Side-chain replacements in an antibody Fv against a DinB family protein

The target is a DinB family protein from Kickxellaceae, possibly a single domain of it. The site is mostly helical surface, together with neighbouring loops.

Target sequence: MDAKLHSLFDSTADQLTELSKTISTLTDVKYTSESHALPGSTIGKHVRHILDHFSLLFSALAVDPHPTVSYSRRERNSFAQDSVAGGVASIEAMAQTARDLRDQPNAHSTDPITISDTMPGGNDEQFMSTLGRELWFCTHHMIHHNAIIASLMHEFGLHPPTQFAYAPSTIKHKPQ

Starting Fv: VH: EVTLKESGPALVKPTQTLTLTCTFSGFSLNEEGVGVGWIRQPPGKALEWLANIYWDDEKKYNPSLKNRLTISKDTSKNQVVLTMTNMDPVDTATYYCARLQFGLFDVWGQGTMVTVSS VL: DIQMTQSPSSLSASVGDRVTITCLASEDISYGLAWYQQKPGKAPKLLIYAARVLQSGVPSRFSGSGSGTDYTLTISSLQPEDFATYYCQQFKSSPWTFGGGTKVEIK

Numbering runs sequentially along each chain and follows no antibody scheme. In the starting design, the heavy chain meets target S24, T27 and A85, while the light chain covers target F79 and the helix face from A89 to T97. All structures and effects here come from comparing computed models, and none is measured.

Light-chain K92->F is predicted to be damaging. The lysine, in CDR-L3, rests against target F79, and with phenylalanine the Fv can no longer be placed reliably. Pairing two aromatic rings may look attractive, but nothing here supports it. The starting design remains the current lead.

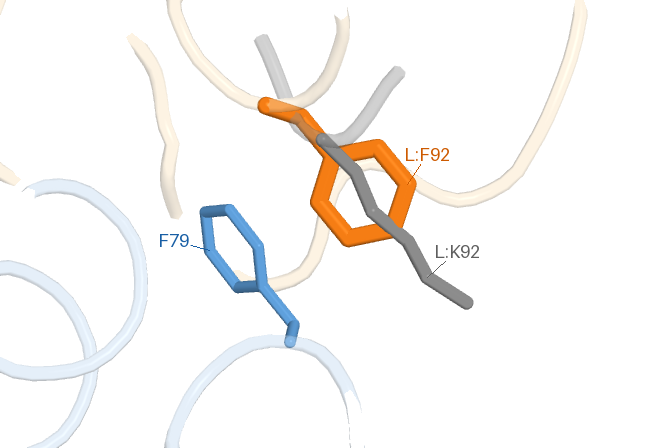
Light-chain K92->F beside target F79, with the old side chain in gray, the new one in orange and target residues in blue. These views use one predicted model apiece and draw its polar contacts as dashes; a bond that most other predictions lack is treated as absent in the text.

With heavy-chain F102->V, the modelled interaction gets much stronger. Phenylalanine at this CDR-H3 position touches target S24 and A85, whereas valine settles against V84, A85 and V88. A compact branched side chain probably fits this aliphatic patch better than a large ring does. This variant becomes the current lead.

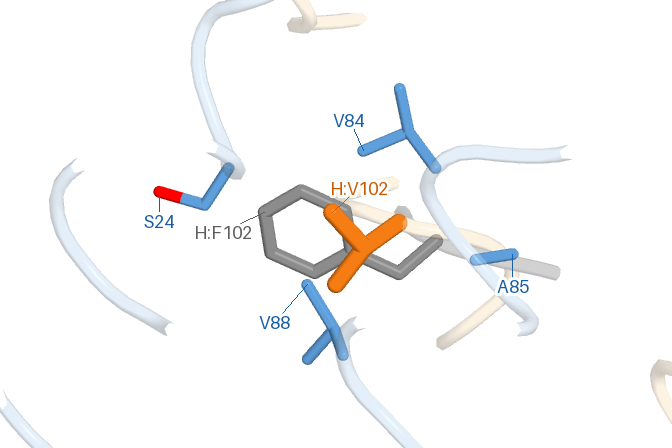
Heavy-chain F102->V with target S24, V84, A85 and V88.

The pair heavy-chain E32->A / light-chain I29->V is predicted to be advantageous. In CDR-H1, glutamate only grazes target T25, while alanine packs against it, and heavy-chain W55 gains contact with target L26. Light-chain position 29, in CDR-L1, stays at the fringe of target F79. Removing a long charged side chain may let the heavy chain sit closer, although the two effects cannot be separated. Both replacements are carried forward.

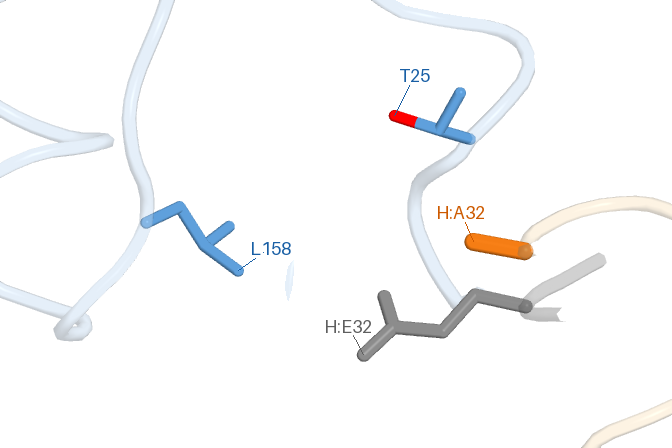
Heavy-chain E32->A with target T25 and L158.

Light-chain V29->Y makes the modelled interaction far weaker. Valine hardly reaches target F79, yet the tyrosine variant has no dependable binding arrangement. This position commonly points inward and supports CDR-L1, so tyrosine may disturb the loop, but the contacts alone do not explain the loss. Valine stays.

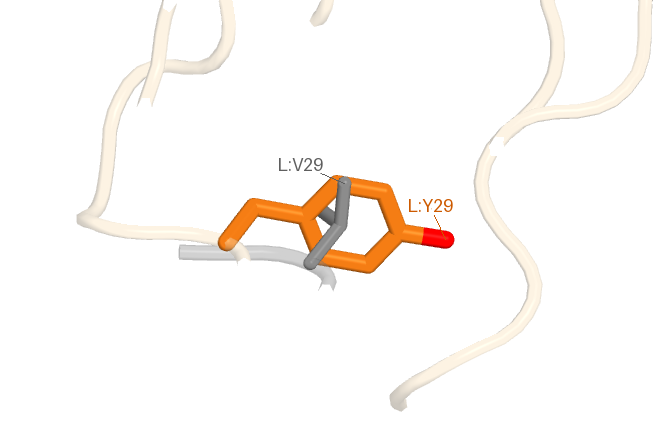
Light-chain V29->Y laid onto the current lead's pose, with no target residue near enough to draw.

Light-chain F91->Y is damaging in the prediction and is not kept. Either ring at this CDR-L3 position lies against target A89, so the contacts offer no clear cause. One possibility is that the added hydroxyl enters a largely nonpolar space without finding a hydrogen-bond partner.

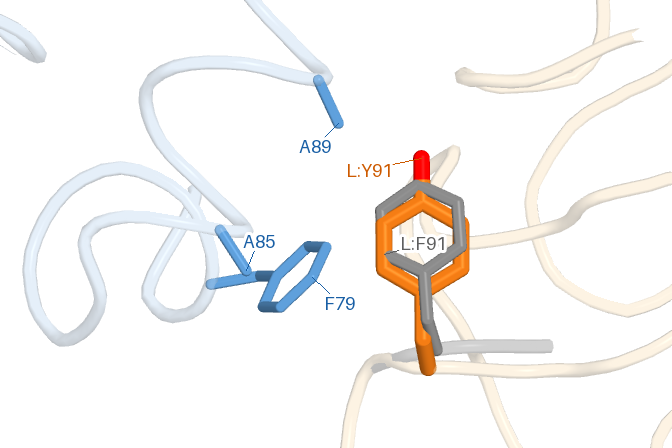
Light-chain F91->Y with target F79, A85 and A89.

The variant heavy-chain D56->N has a weaker modelled interaction. Both side chains only brush target T27 from CDR-H2, but the adjacent heavy-chain W55 loses its contact with target L26. Since asparagine keeps the shape and removes the charge, the carboxylate may help position the loop and its tryptophan. The current lead keeps aspartate.

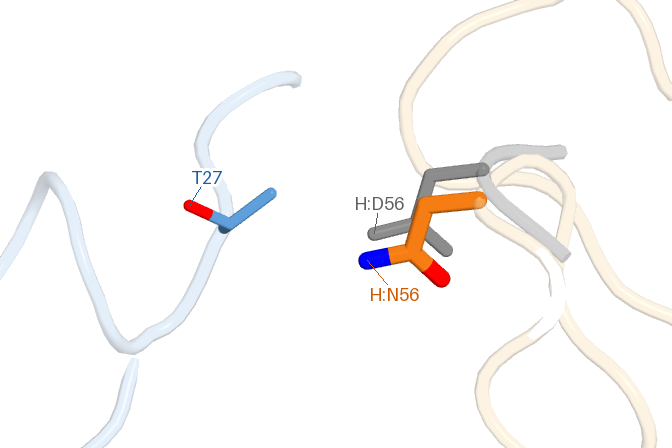
Heavy-chain D56->N next to target T27.

Light-chain V29->W / R52->F is predicted to be damaging. The CDR-L2 arginine hydrogen-bonds to target T97 and the backbone of A93, and phenylalanine trades those bonds for packing on A93 and Q96. Tryptophan, like valine, scarcely meets target F79. Light-chain Y31 and F91 gain contacts with target S90 and F79 respectively, without rescuing the variant. The lost hydrogen bonds are a plausible cost, though either replacement could be responsible, and neither is kept. Because the Fv still docks with tryptophan at 29, size alone is unlikely to explain the tyrosine result.

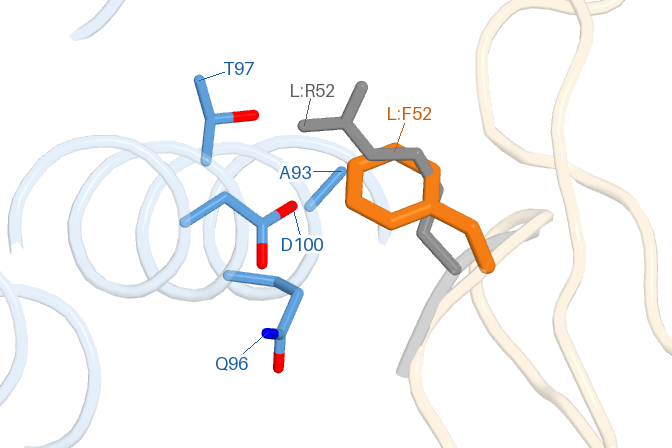
Light-chain R52->F with target A93, Q96, T97 and D100.

With heavy-chain D56->M / light-chain V29->L, the modelled interaction weakens sharply. The original residues have only marginal contact with target T27 and F79 respectively, and the variant yields no trustworthy complex to inspect. Both positions have already been sensitive to single replacements, perhaps through loop shape, so the blame cannot be assigned. The pair is dropped.

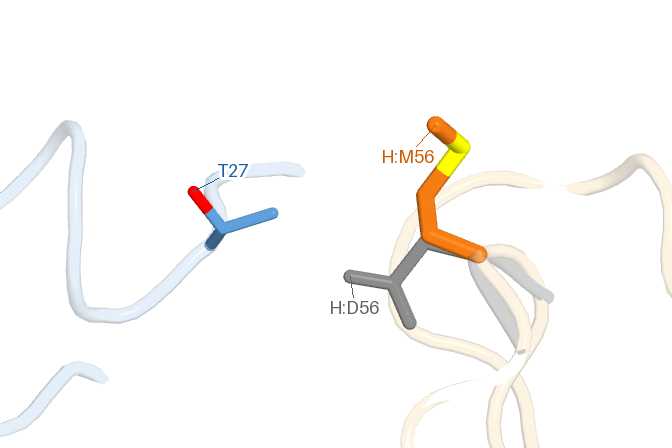
Heavy-chain D56->M laid onto the current lead's pose, near target T27.

Light-chain R52->K / S94->T strengthens the modelled interaction. Lysine gives up the bond to the backbone of target A93 but keeps the one to T97, and it packs along A93 and Q96. Its flexible carbon chain and polar tip seem well suited to this helix face. Position 94, in CDR-L3, has no persistent target contact as either residue, yet light-chain F91 in the same loop now also reaches target F79 and A85. An indirect contribution from threonine is therefore possible. Both replacements enter the current lead.

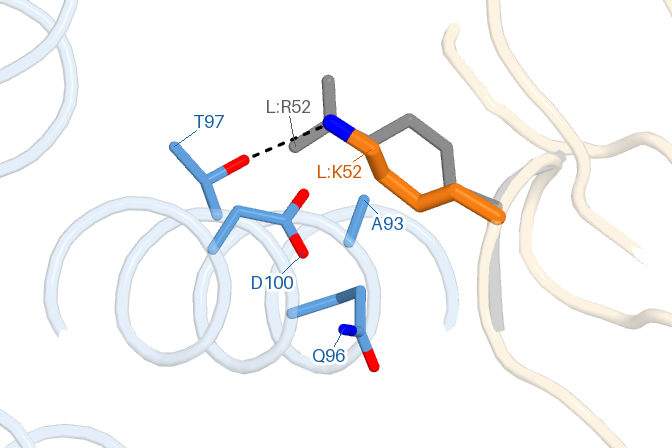
Light-chain R52->K with target A93, Q96, T97 and D100.

Heavy-chain V102->F / light-chain G32->R is predicted to be severely damaging. In the current lead, valine nestles among target S24, V84, A85 and V88, while the CDR-L1 glycine lies just within reach of target F79 and A89. The variant cannot be docked with confidence and is set aside. Restoring phenylalanine reverses an earlier large gain, and arginine may add crowding where there was no side chain.

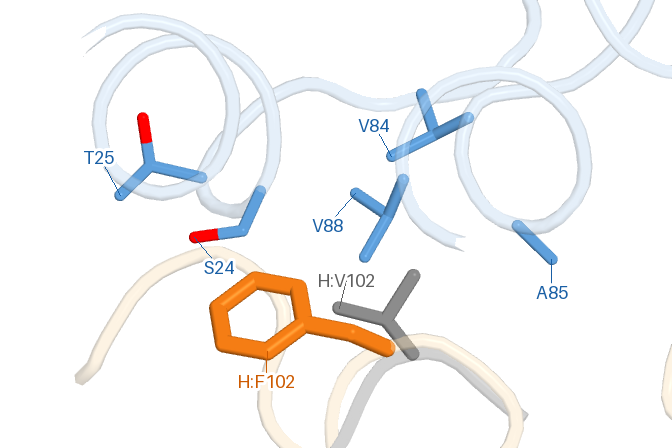
Heavy-chain V102->F laid onto the current lead's pose, with target S24, T25, V84, A85 and V88.

For light-chain K52->Y / V53->K, the modelled interaction gets much weaker. Tyrosine retains the packing on target A93 and Q96 but loses the hydrogen bond to T97. Where valine rested on target E92, the new lysine forms a salt bridge with it, but also comes near the positive charge of target R99. Light-chain Y49 loses its own contact with that glutamate. Together these costs apparently outweigh the salt bridge, and neither replacement is retained.

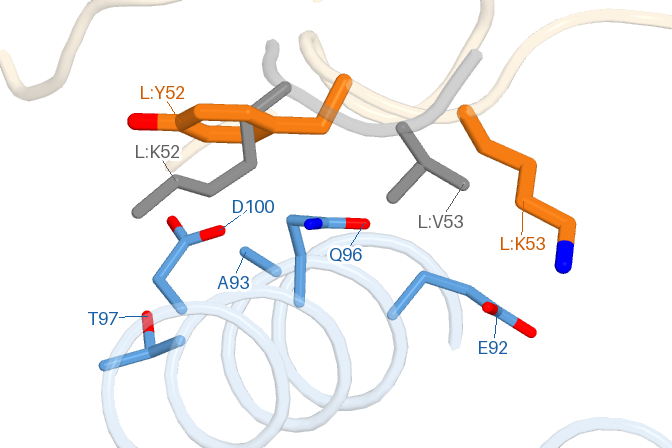
Light-chain K52->Y / V53->K with target E92, A93, Q96, T97 and D100.

Light-chain S30->W / K52->Q is predicted to be tolerated, with essentially no change. In CDR-L1, serine touches target F79, and tryptophan extends this to R76 and N77. Glutamine preserves the packing on target A93 and Q96 and the bond to T97, and adds a bond to the A93 backbone. The extra contacts bring no net benefit, although opposing effects could be cancelling. The current lead is unchanged.

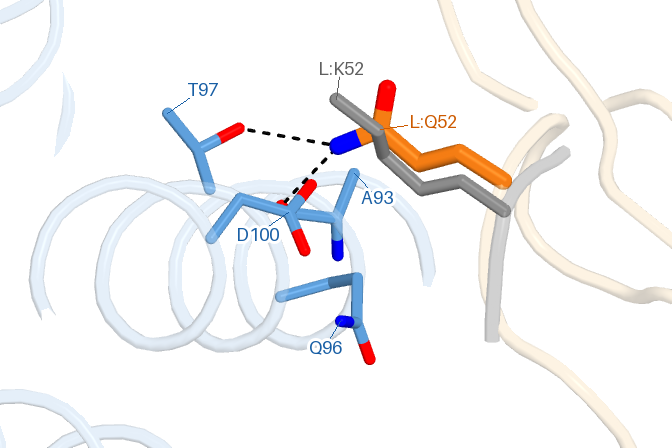
Light-chain K52->Q with target A93, Q96, T97 and D100.

Light-chain Y31->W / Y49->H leaves the modelled interaction about the same. The CDR-L1 ring at 31 keeps target A93 and exchanges A89 for S90. At framework position 49, tyrosine lies against target E92, which histidine only skims. These positions seem to allow some variation in ring type, at least in combination, but the pair is not adopted.

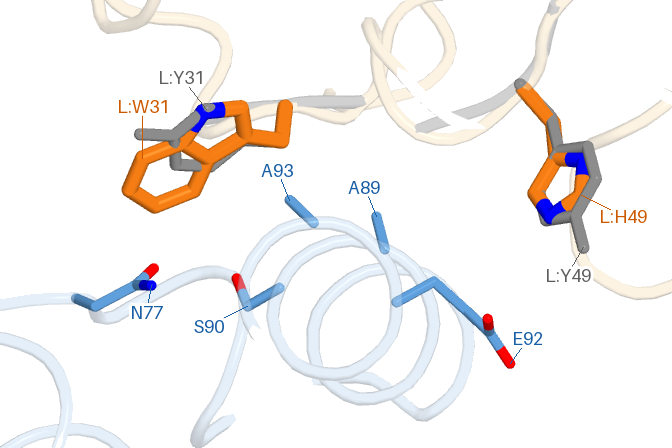
Light-chain Y31->W / Y49->H with target N77, A89, S90, E92 and A93.

Heavy-chain G33->H / light-chain A50->V comes out as highly damaging in the prediction. The CDR-H1 glycine sits at the edge of target S24 and T25, and the CDR-L2 alanine directly against target A89. With both enlarged, no reliable placement emerges. Lack of room at either position is a reasonable inference, and the small residues stay.

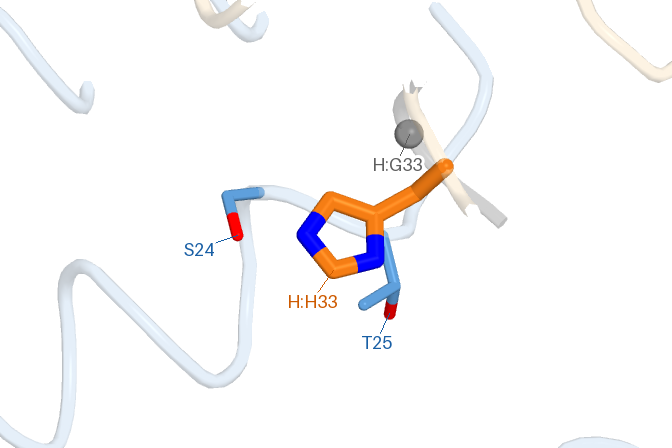
Heavy-chain G33->H laid onto the current lead's pose, with target S24 and T25.

Heavy-chain A32->Y / G33->K greatly weakens the modelled interaction. Tyrosine keeps alanine's contact with target T25 and hydrogen-bonds to its backbone, while lysine bonds to the backbone of target S24 and L26. Light-chain Y31 also picks up target S90. However, heavy-chain W55 comes away from target L26 and T27, and heavy-chain V102 from target S24. The larger side chains appear to gain their hydrogen bonds by displacing more valuable packing, and they are not kept.

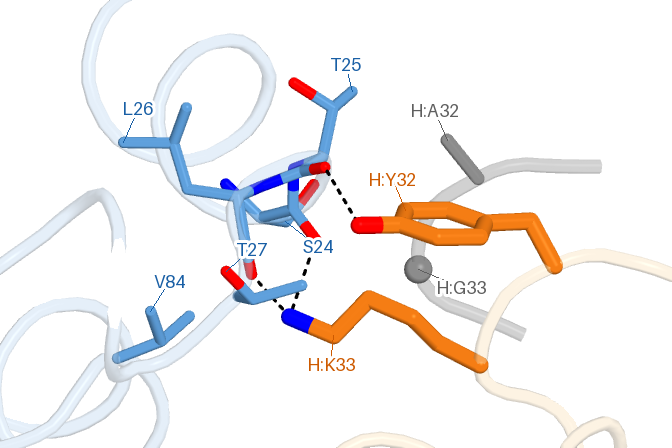
Heavy-chain A32->Y / G33->K with target S24, T25, L26, T27 and V84.

The best design overall carries heavy-chain E32->A / F102->V and light-chain I29->V / R52->K / S94->T. Its interface is predicted with confidence, and its modelled interaction is much stronger than that of the start.

Final Fv: VH: EVTLKESGPALVKPTQTLTLTCTFSGFSLNEAGVGVGWIRQPPGKALEWLANIYWDDEKKYNPSLKNRLTISKDTSKNQVVLTMTNMDPVDTATYYCARLQVGLFDVWGQGTMVTVSS VL: DIQMTQSPSSLSASVGDRVTITCLASEDVSYGLAWYQQKPGKAPKLLIYAAKVLQSGVPSRFSGSGSGTDYTLTISSLQPEDFATYYCQQFKSTPWTFGGGTKVEIK

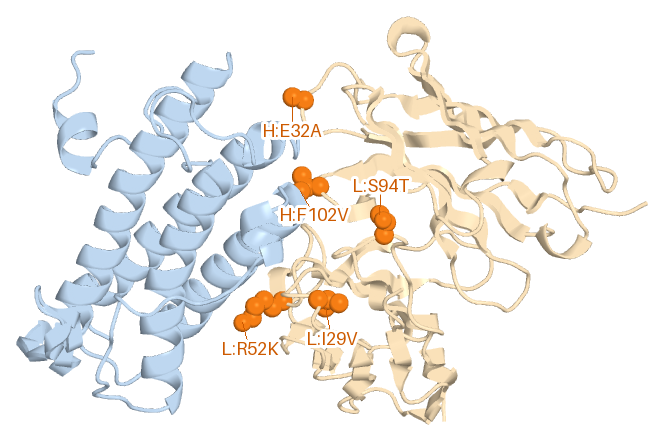
The whole final complex, with the target in pale blue, the Fv in pale orange and side chains that differ from the start as orange spheres.

On the heavy chain, the predictions most clearly favor a compact hydrophobic residue at 102, with valine against target S24, V84, A85 and V88. They also favor small residues at heavy-chain 32 and 33, beside target T25, and heavy-chain W55 lying on target L26 and T27 with its neighbour D56 preserved.

On the light chain, they favor a flexible side chain at 52 that can lie along target A93 and Q96 while hydrogen-bonding to T97, as lysine and glutamine do. Light-chain F91 covers target F79, A85 and A89, with light-chain S30 and K92 also meeting F79. A ring at light-chain 31 and alanine at 50 sit on the alanine-rich helix face, and light-chain Y49 and V53 rest on target E92.

The predictions argue against phenylalanine at heavy-chain 102 or light-chain 92, and against tyrosine at light-chain 29 or 91. Paired replacements also warn, less conclusively, against rings at light-chain 52, lysine at light-chain 53, and bulk at heavy-chain 32 and 33 or light-chain 32 and 50. Across this site, the models favor a close fit over new hydrogen bonds or salt bridges that come at the expense of existing packing.